# Mutating a nanobody against a Vibrio DUF4440 domain-containing protein

Target sequence: MTNLDLEKLIIEKELSLLTFEVRHSESALKSLLSSEFLEVGASGDYFGLPEVLNELPIQNNWKCHAQDFEFRKLDENIAQLIFRAHITTRDNVVGAYSRRTSIWRLEVDGWKMVYHQGTKVDKFELKP

Starting nanobody, numbered sequentially: QVQLQESGGGLVQAGGSLRLSCAAAGRTSEIFGMGWFRQAPGKEREFVGTMLSVDGETYYADSVKGRFIISRDNAKNTVYLQMNSLKPEDTAVYYCAARRFYYNTFSLDIYWGQGTQVTVSS

Every structure and binding effect described here is computed, not measured.

## Ser107Ile

Q: Ser107, in the binder's CDR3, grazes target Cys64 and His65. Is predicted binding tighter or looser after Ser107Ile?

A: Looser, so serine stays. Isoleucine reaches target Pro128, but binder Thr105 loses target Gln67, perhaps a poor trade.

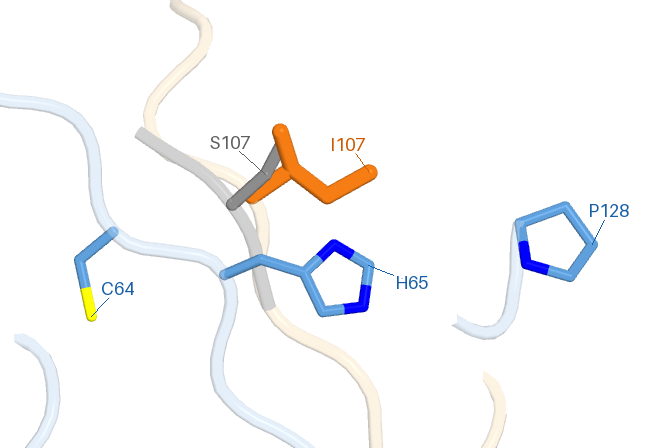
Ser107Ile, with the old side chain gray, the new one orange, and target Cys64, His65 and Pro128 blue. In every panel, a dashed line is a polar contact in that particular model; the text goes by what most predictions agree on, which may be fewer bonds.

## Val54Trp, Phe106Val and Ile110Leu

Q: CDR2's Val54 rests against target Lys8 and Leu9. In CDR3, Phe106 covers target Leu15 and Leu18, while Ile110 has no lasting contact. Are these mutations predicted to be enhancing, neutral or detrimental?

A: Detrimental, and they are dropped. Tryptophan adds target Asp5, but the small valine loses target Leu18. Reduced hydrophobic packing may be responsible, though no mutation is isolated.

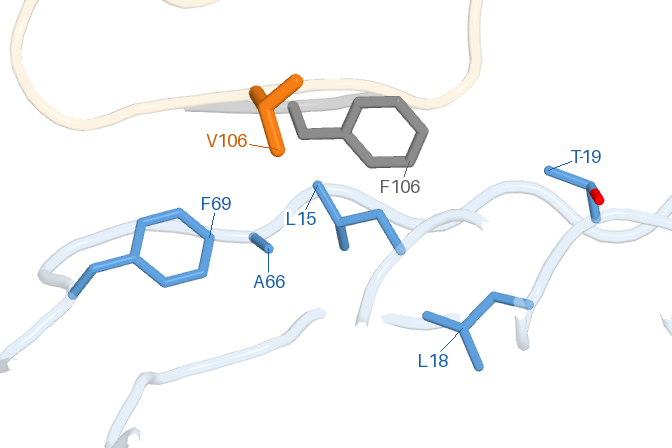
Phe106Val beside target Leu15, Leu18 and Ala66.

## Glu57Asp and Leu108Phe

Q: CDR2's Glu57 forms a salt bridge with target Lys13, and CDR3's Leu108 nestles among target Thr19, Trp62, Lys63 and Cys64. How does this pair change predicted binding?

A: It erodes binding severely and is discarded. The mutant cannot be placed reliably on the target, so crowding by the phenylalanine ring is only a guess.

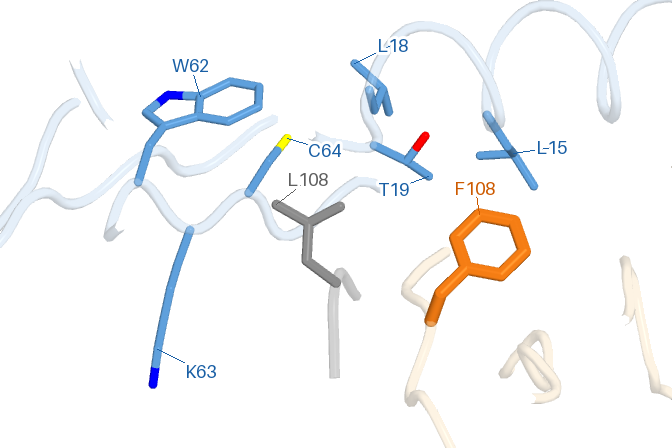
Leu108Phe overlaid on the working design's pose, near target Thr19, Trp62, Lys63 and Cys64.

## Phe32Pro and Leu52Gln

Q: CDR1's Phe32 lies on the target's helical Glu12, Leu15 and Ser16, and CDR2's Leu52 brushes the same helix. Is predicted binding tighter or looser with both mutated?

A: Far looser, with no dependable bound structure, so neither is kept. Losing hydrophobic cover could matter, as could proline's constraint on the loop.

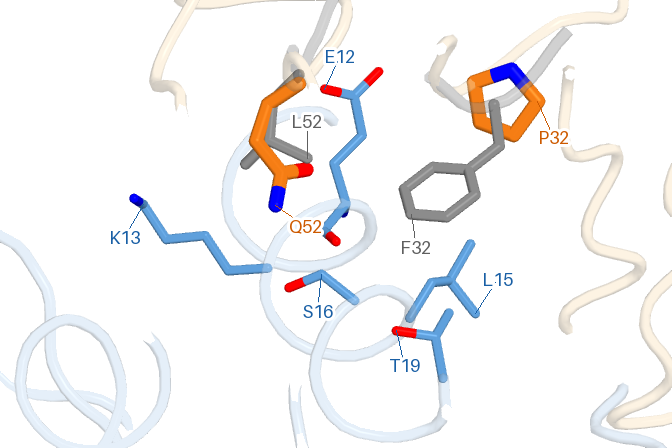
Phe32Pro and Leu52Gln overlaid on the working design's pose, near target Glu12, Leu15 and Ser16.

## Phe32Leu and Leu108Ile

Q: These mutations keep the binder hydrophobic where Phe32 meets target Leu15 and Leu108 meets target Trp62. Is the predicted effect enhancing, neutral or detrimental?

A: Strongly detrimental, and both are dropped. No trustworthy complex emerges. Side-chain shape may matter at either position.

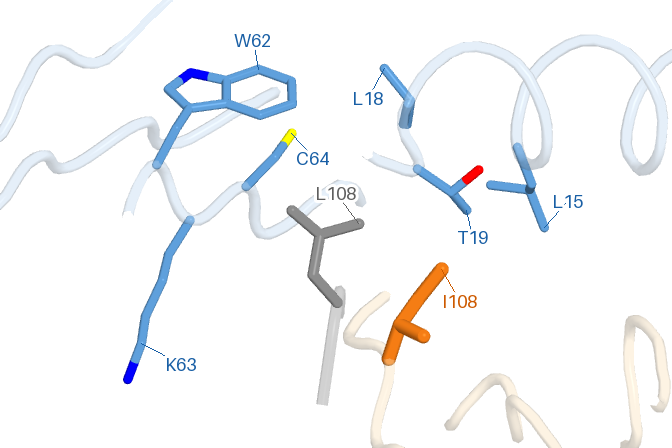
Leu108Ile overlaid on the working design's pose, near target Thr19, Trp62 and Cys64.

## Val54Leu

Q: Binder Val54 touches target Lys8 and Leu9, and its backbone hydrogen-bonds to target Glu12. What does Val54Leu do to predicted binding?

A: It leaves binding about as is, and valine stays. Leucine loses the packing, and binder Ser53 loses a hydrogen bond to target Glu12. Leucine's backbone bond survives and may matter more.

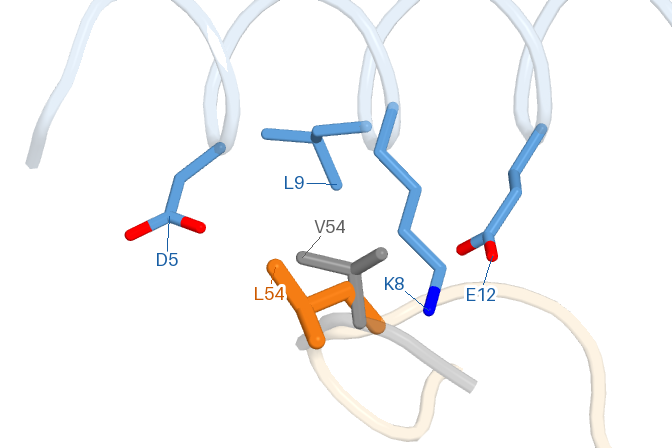
Val54Leu beside target Lys8, Leu9 and Glu12.

## Phe106Tyr

Q: Binder Phe106 presses against target Leu15 and Leu18, its backbone bonded to that of target Ala66. Is modelled binding tighter or looser with tyrosine?

A: Looser, so phenylalanine remains. Tyrosine keeps the backbone bond and touches target Leu15 and Ala66 but, like valine, loses target Leu18. This patch seems to prefer a large, wholly nonpolar side chain.

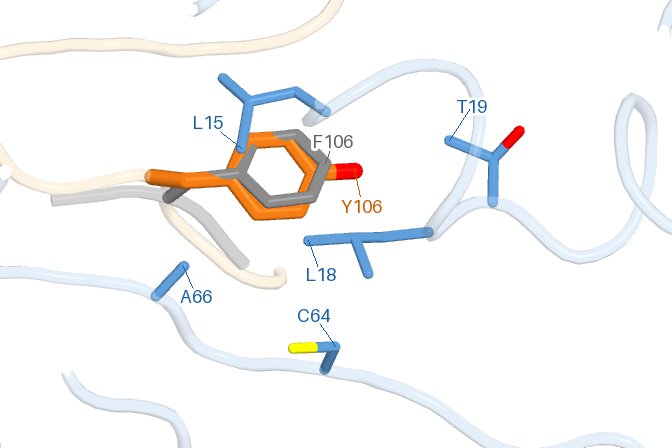
Phe106Tyr beside target Leu15, Leu18 and Ala66.

## Phe106Asp and Ser107Asp

Q: Aspartates replace binder Phe106, on the target's leucines, and Ser107, near target His65. How would you classify the predicted effect?

A: Detrimental, and neither is retained. The binder shifts, and its Asp106 trades the leucines and the backbone bond for a salt bridge with target Lys63. Binder Phe101 and Asn104 also lose contacts. Charge probably suits the leucine patch poorly.

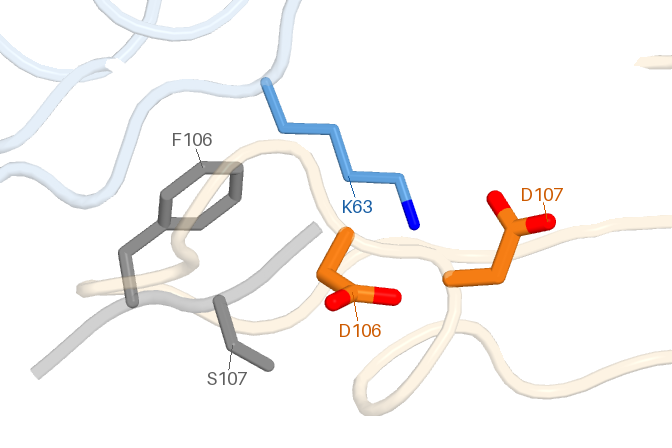
Phe106Asp and Ser107Asp near target Lys63, with the old binder overlaid on the new pose.

## Asp55Asn and Glu57Asp

Q: CDR2's Asp55 and Glu57 both pair with target Lys13, and Asp55 also touches target Leu9. How do these mutations change predicted binding?

A: Hardly at all, so the working design stands. Binder Asn55 keeps the packing but loses its salt bridge, while Asp57 still reaches the lysine. A single acidic partner may suffice.

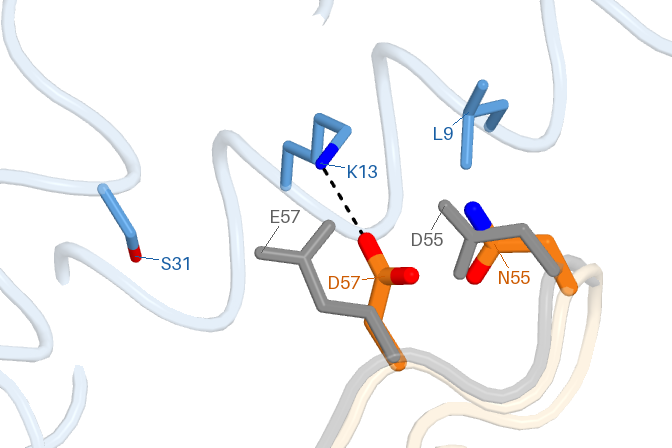
Asp55Asn and Glu57Asp beside target Leu9, Lys13 and Ser31.

## Leu108Asn

Q: Binder Leu108 sits against target Thr19, Trp62, Lys63 and Cys64. Is predicted binding tighter or looser after Leu108Asn?

A: Tighter, and this mutant becomes the working design. Asparagine hydrogen-bonds to the target backbone at Leu18 and Cys64, and its own backbone pairs with Cys64. Binder Arg100 gains a hydrogen bond to target Pro128, and binder Asp109 a salt bridge with target Lys63. The amide probably satisfies backbone groups that leucine could only cover.

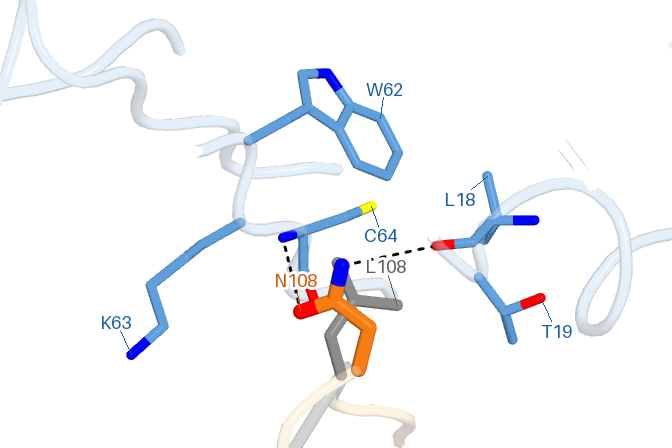
Leu108Asn beside target Leu18, Lys63 and Cys64.

## Ser53Gly and Tyr59Leu

Q: In CDR2, Ser53's backbone bonds to target Glu12, and Tyr59 leans on target Ala28 and Leu32. Is this pair of mutations predicted to be enhancing, neutral or detrimental?

A: Enhancing, and both join the working design. Glycine only skims target Glu12, while leucine settles against target Val22, Ser25 and Ala28. Either the new packing or a more flexible loop could explain the gain.

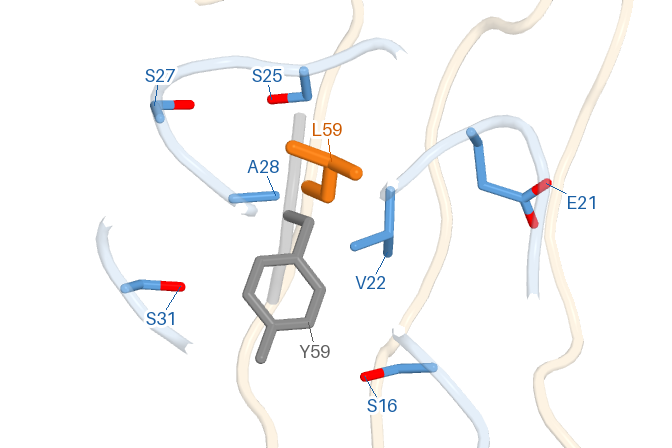
Tyr59Leu beside target Val22, Ser25 and Ala28.

## Glu30Asp, Leu59Tyr and Asn104Gly

Q: CDR1's Glu30 has no steady partner, binder Leu59 touches target Val22, Ser25 and Ala28, and CDR3's Asn104 hydrogen-bonds to the target backbone at Asp68 and Phe69. How does mutating all three change predicted binding?

A: It erodes binding sharply, and none is kept. Aspartate stays unengaged, tyrosine loses target Ser25, and glycine gives up asparagine's hydrogen bonds. That last loss is a plausible but unproven cause.

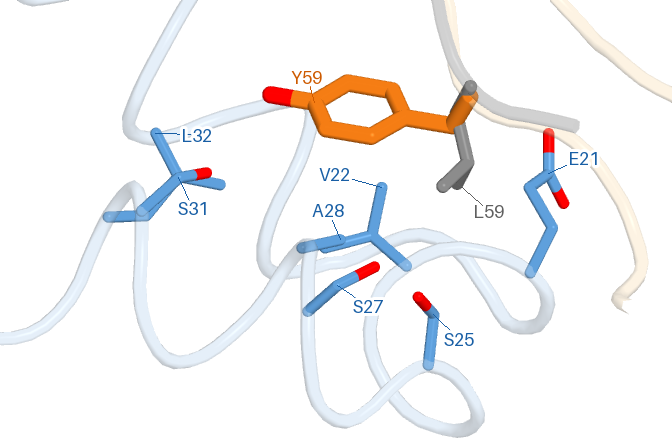
Leu59Tyr beside target Val22, Ser25 and Ala28.

## Arg99His and Thr105Val

Q: In CDR3, Arg99 touches target Thr19 and forms a salt bridge with target Glu21, while Thr105 lies on target His65 and Gln67. Is predicted binding tighter or looser after both mutations?

A: Far looser, so both are dropped. No reliable pose is available to explain why, though the shorter, mostly neutral histidine would probably forfeit the salt bridge.

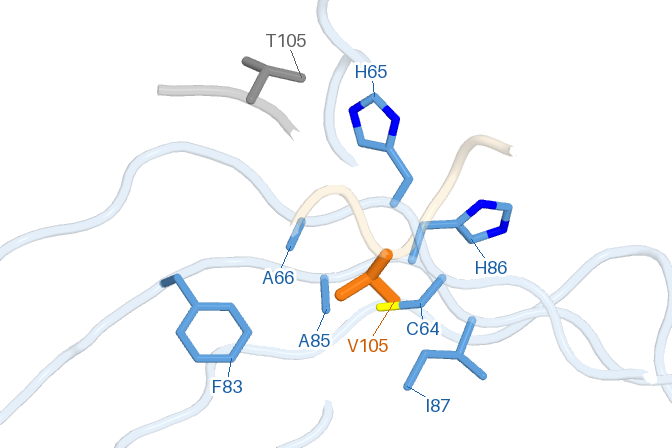
Thr105Val overlaid on the working design's pose, near target Cys64, His65 and Ala66.

## Arg99Ile, Asn104Arg and Asp109Trp

Q: CDR3's Arg99, Asn104 and Asp109 engage the target at Glu21, the Asp68–Phe69 backbone and Lys63, respectively. How would you classify this mutant's predicted effect?

A: Strongly detrimental, and it is discarded. The binder shifts. Its Arg104 keeps the backbone bonds and pairs with target Glu7, and its Trp109 hydrogen-bonds to target Glu21. These gains apparently cannot offset the salt bridges lost at binder positions 99 and 109.

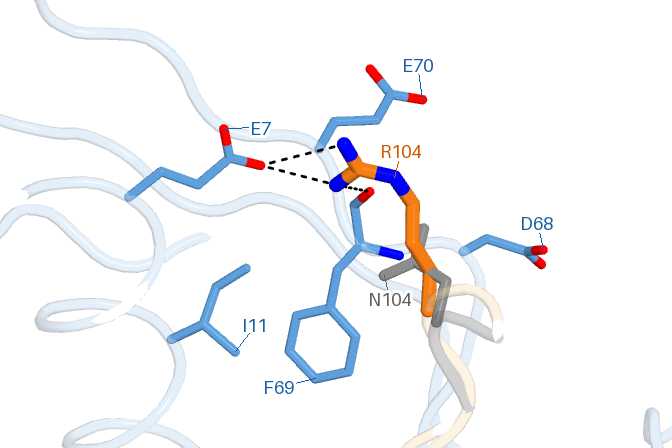
Asn104Arg beside target Glu7, Asp68 and Phe69.

## Gly33Met, Leu59Tyr and Ser107Ile

Q: CDR1's Gly33 makes no stable contact, binder Leu59 meets target Val22, Ser25 and Ala28, and binder Ser107 grazes target Cys64. How do these mutations change predicted binding?

A: They boost it, and all are kept. Methionine reaches target Ser16, Thr19 and Glu21, tyrosine covers target Ala28, Ser31 and Leu32, and isoleucine touches target His65 and Pro128. Binder Glu57 gains a hydrogen bond to target Ser31, though binder Arg100 and Asn108 lose some contacts. Methionine may fill unused space. The other two mutations appeared in weaker mutants, but in different backgrounds, so the credit cannot be assigned.

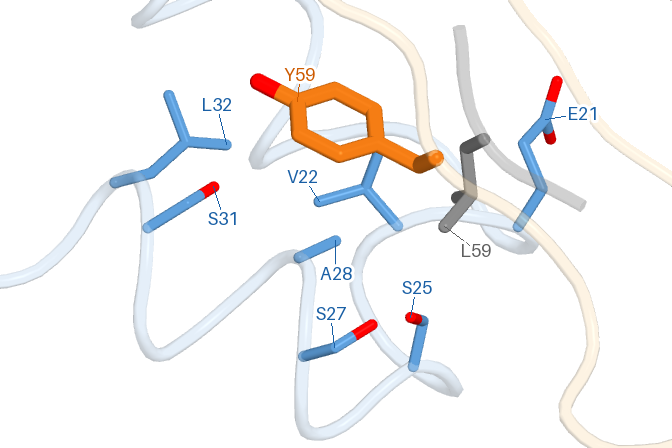
Leu59Tyr beside target Ala28, Ser31 and Leu32.

## Gly33Met, Ser53Gly, Ser107Ile and Leu108Asn together

The best design carries these four mutations and is predicted to bind far better than the starting nanobody.

Its sequence: QVQLQESGGGLVQAGGSLRLSCAAAGRTSEIFMMGWFRQAPGKEREFVGTMLGVDGETYYADSVKGRFIISRDNAKNTVYLQMNSLKPEDTAVYYCAARRFYYNTFINDIYWGQGTQVTVSS

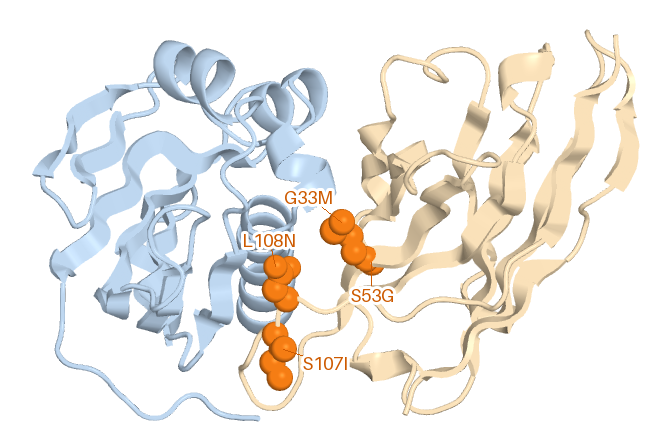
The whole final complex, with the target pale blue, the binder pale orange and the mutated side chains as orange spheres.

## What this target wants from a binder

The predictions favor nonpolar rings around target Leu15, supplied by binder Phe32, Phe101 and Phe106, with the clearest evidence for Phe106. They also favor complementary charges: binder Arg99 facing target Glu21, and an acidic CDR2 residue facing target Lys13. Asparagines at binder positions 104 and 108 suit the target's accessible backbone. Binder Met33, Tyr59 and Ile107 extend the packing as a group, while position 54 tolerates leucine.

The predictions argue against making binder position 106 smaller or more polar. Mutants that replace binder Phe32 or Arg99, or put glycine at 104 or phenylalanine or isoleucine at 108, all fare much worse, although each also carries other mutations.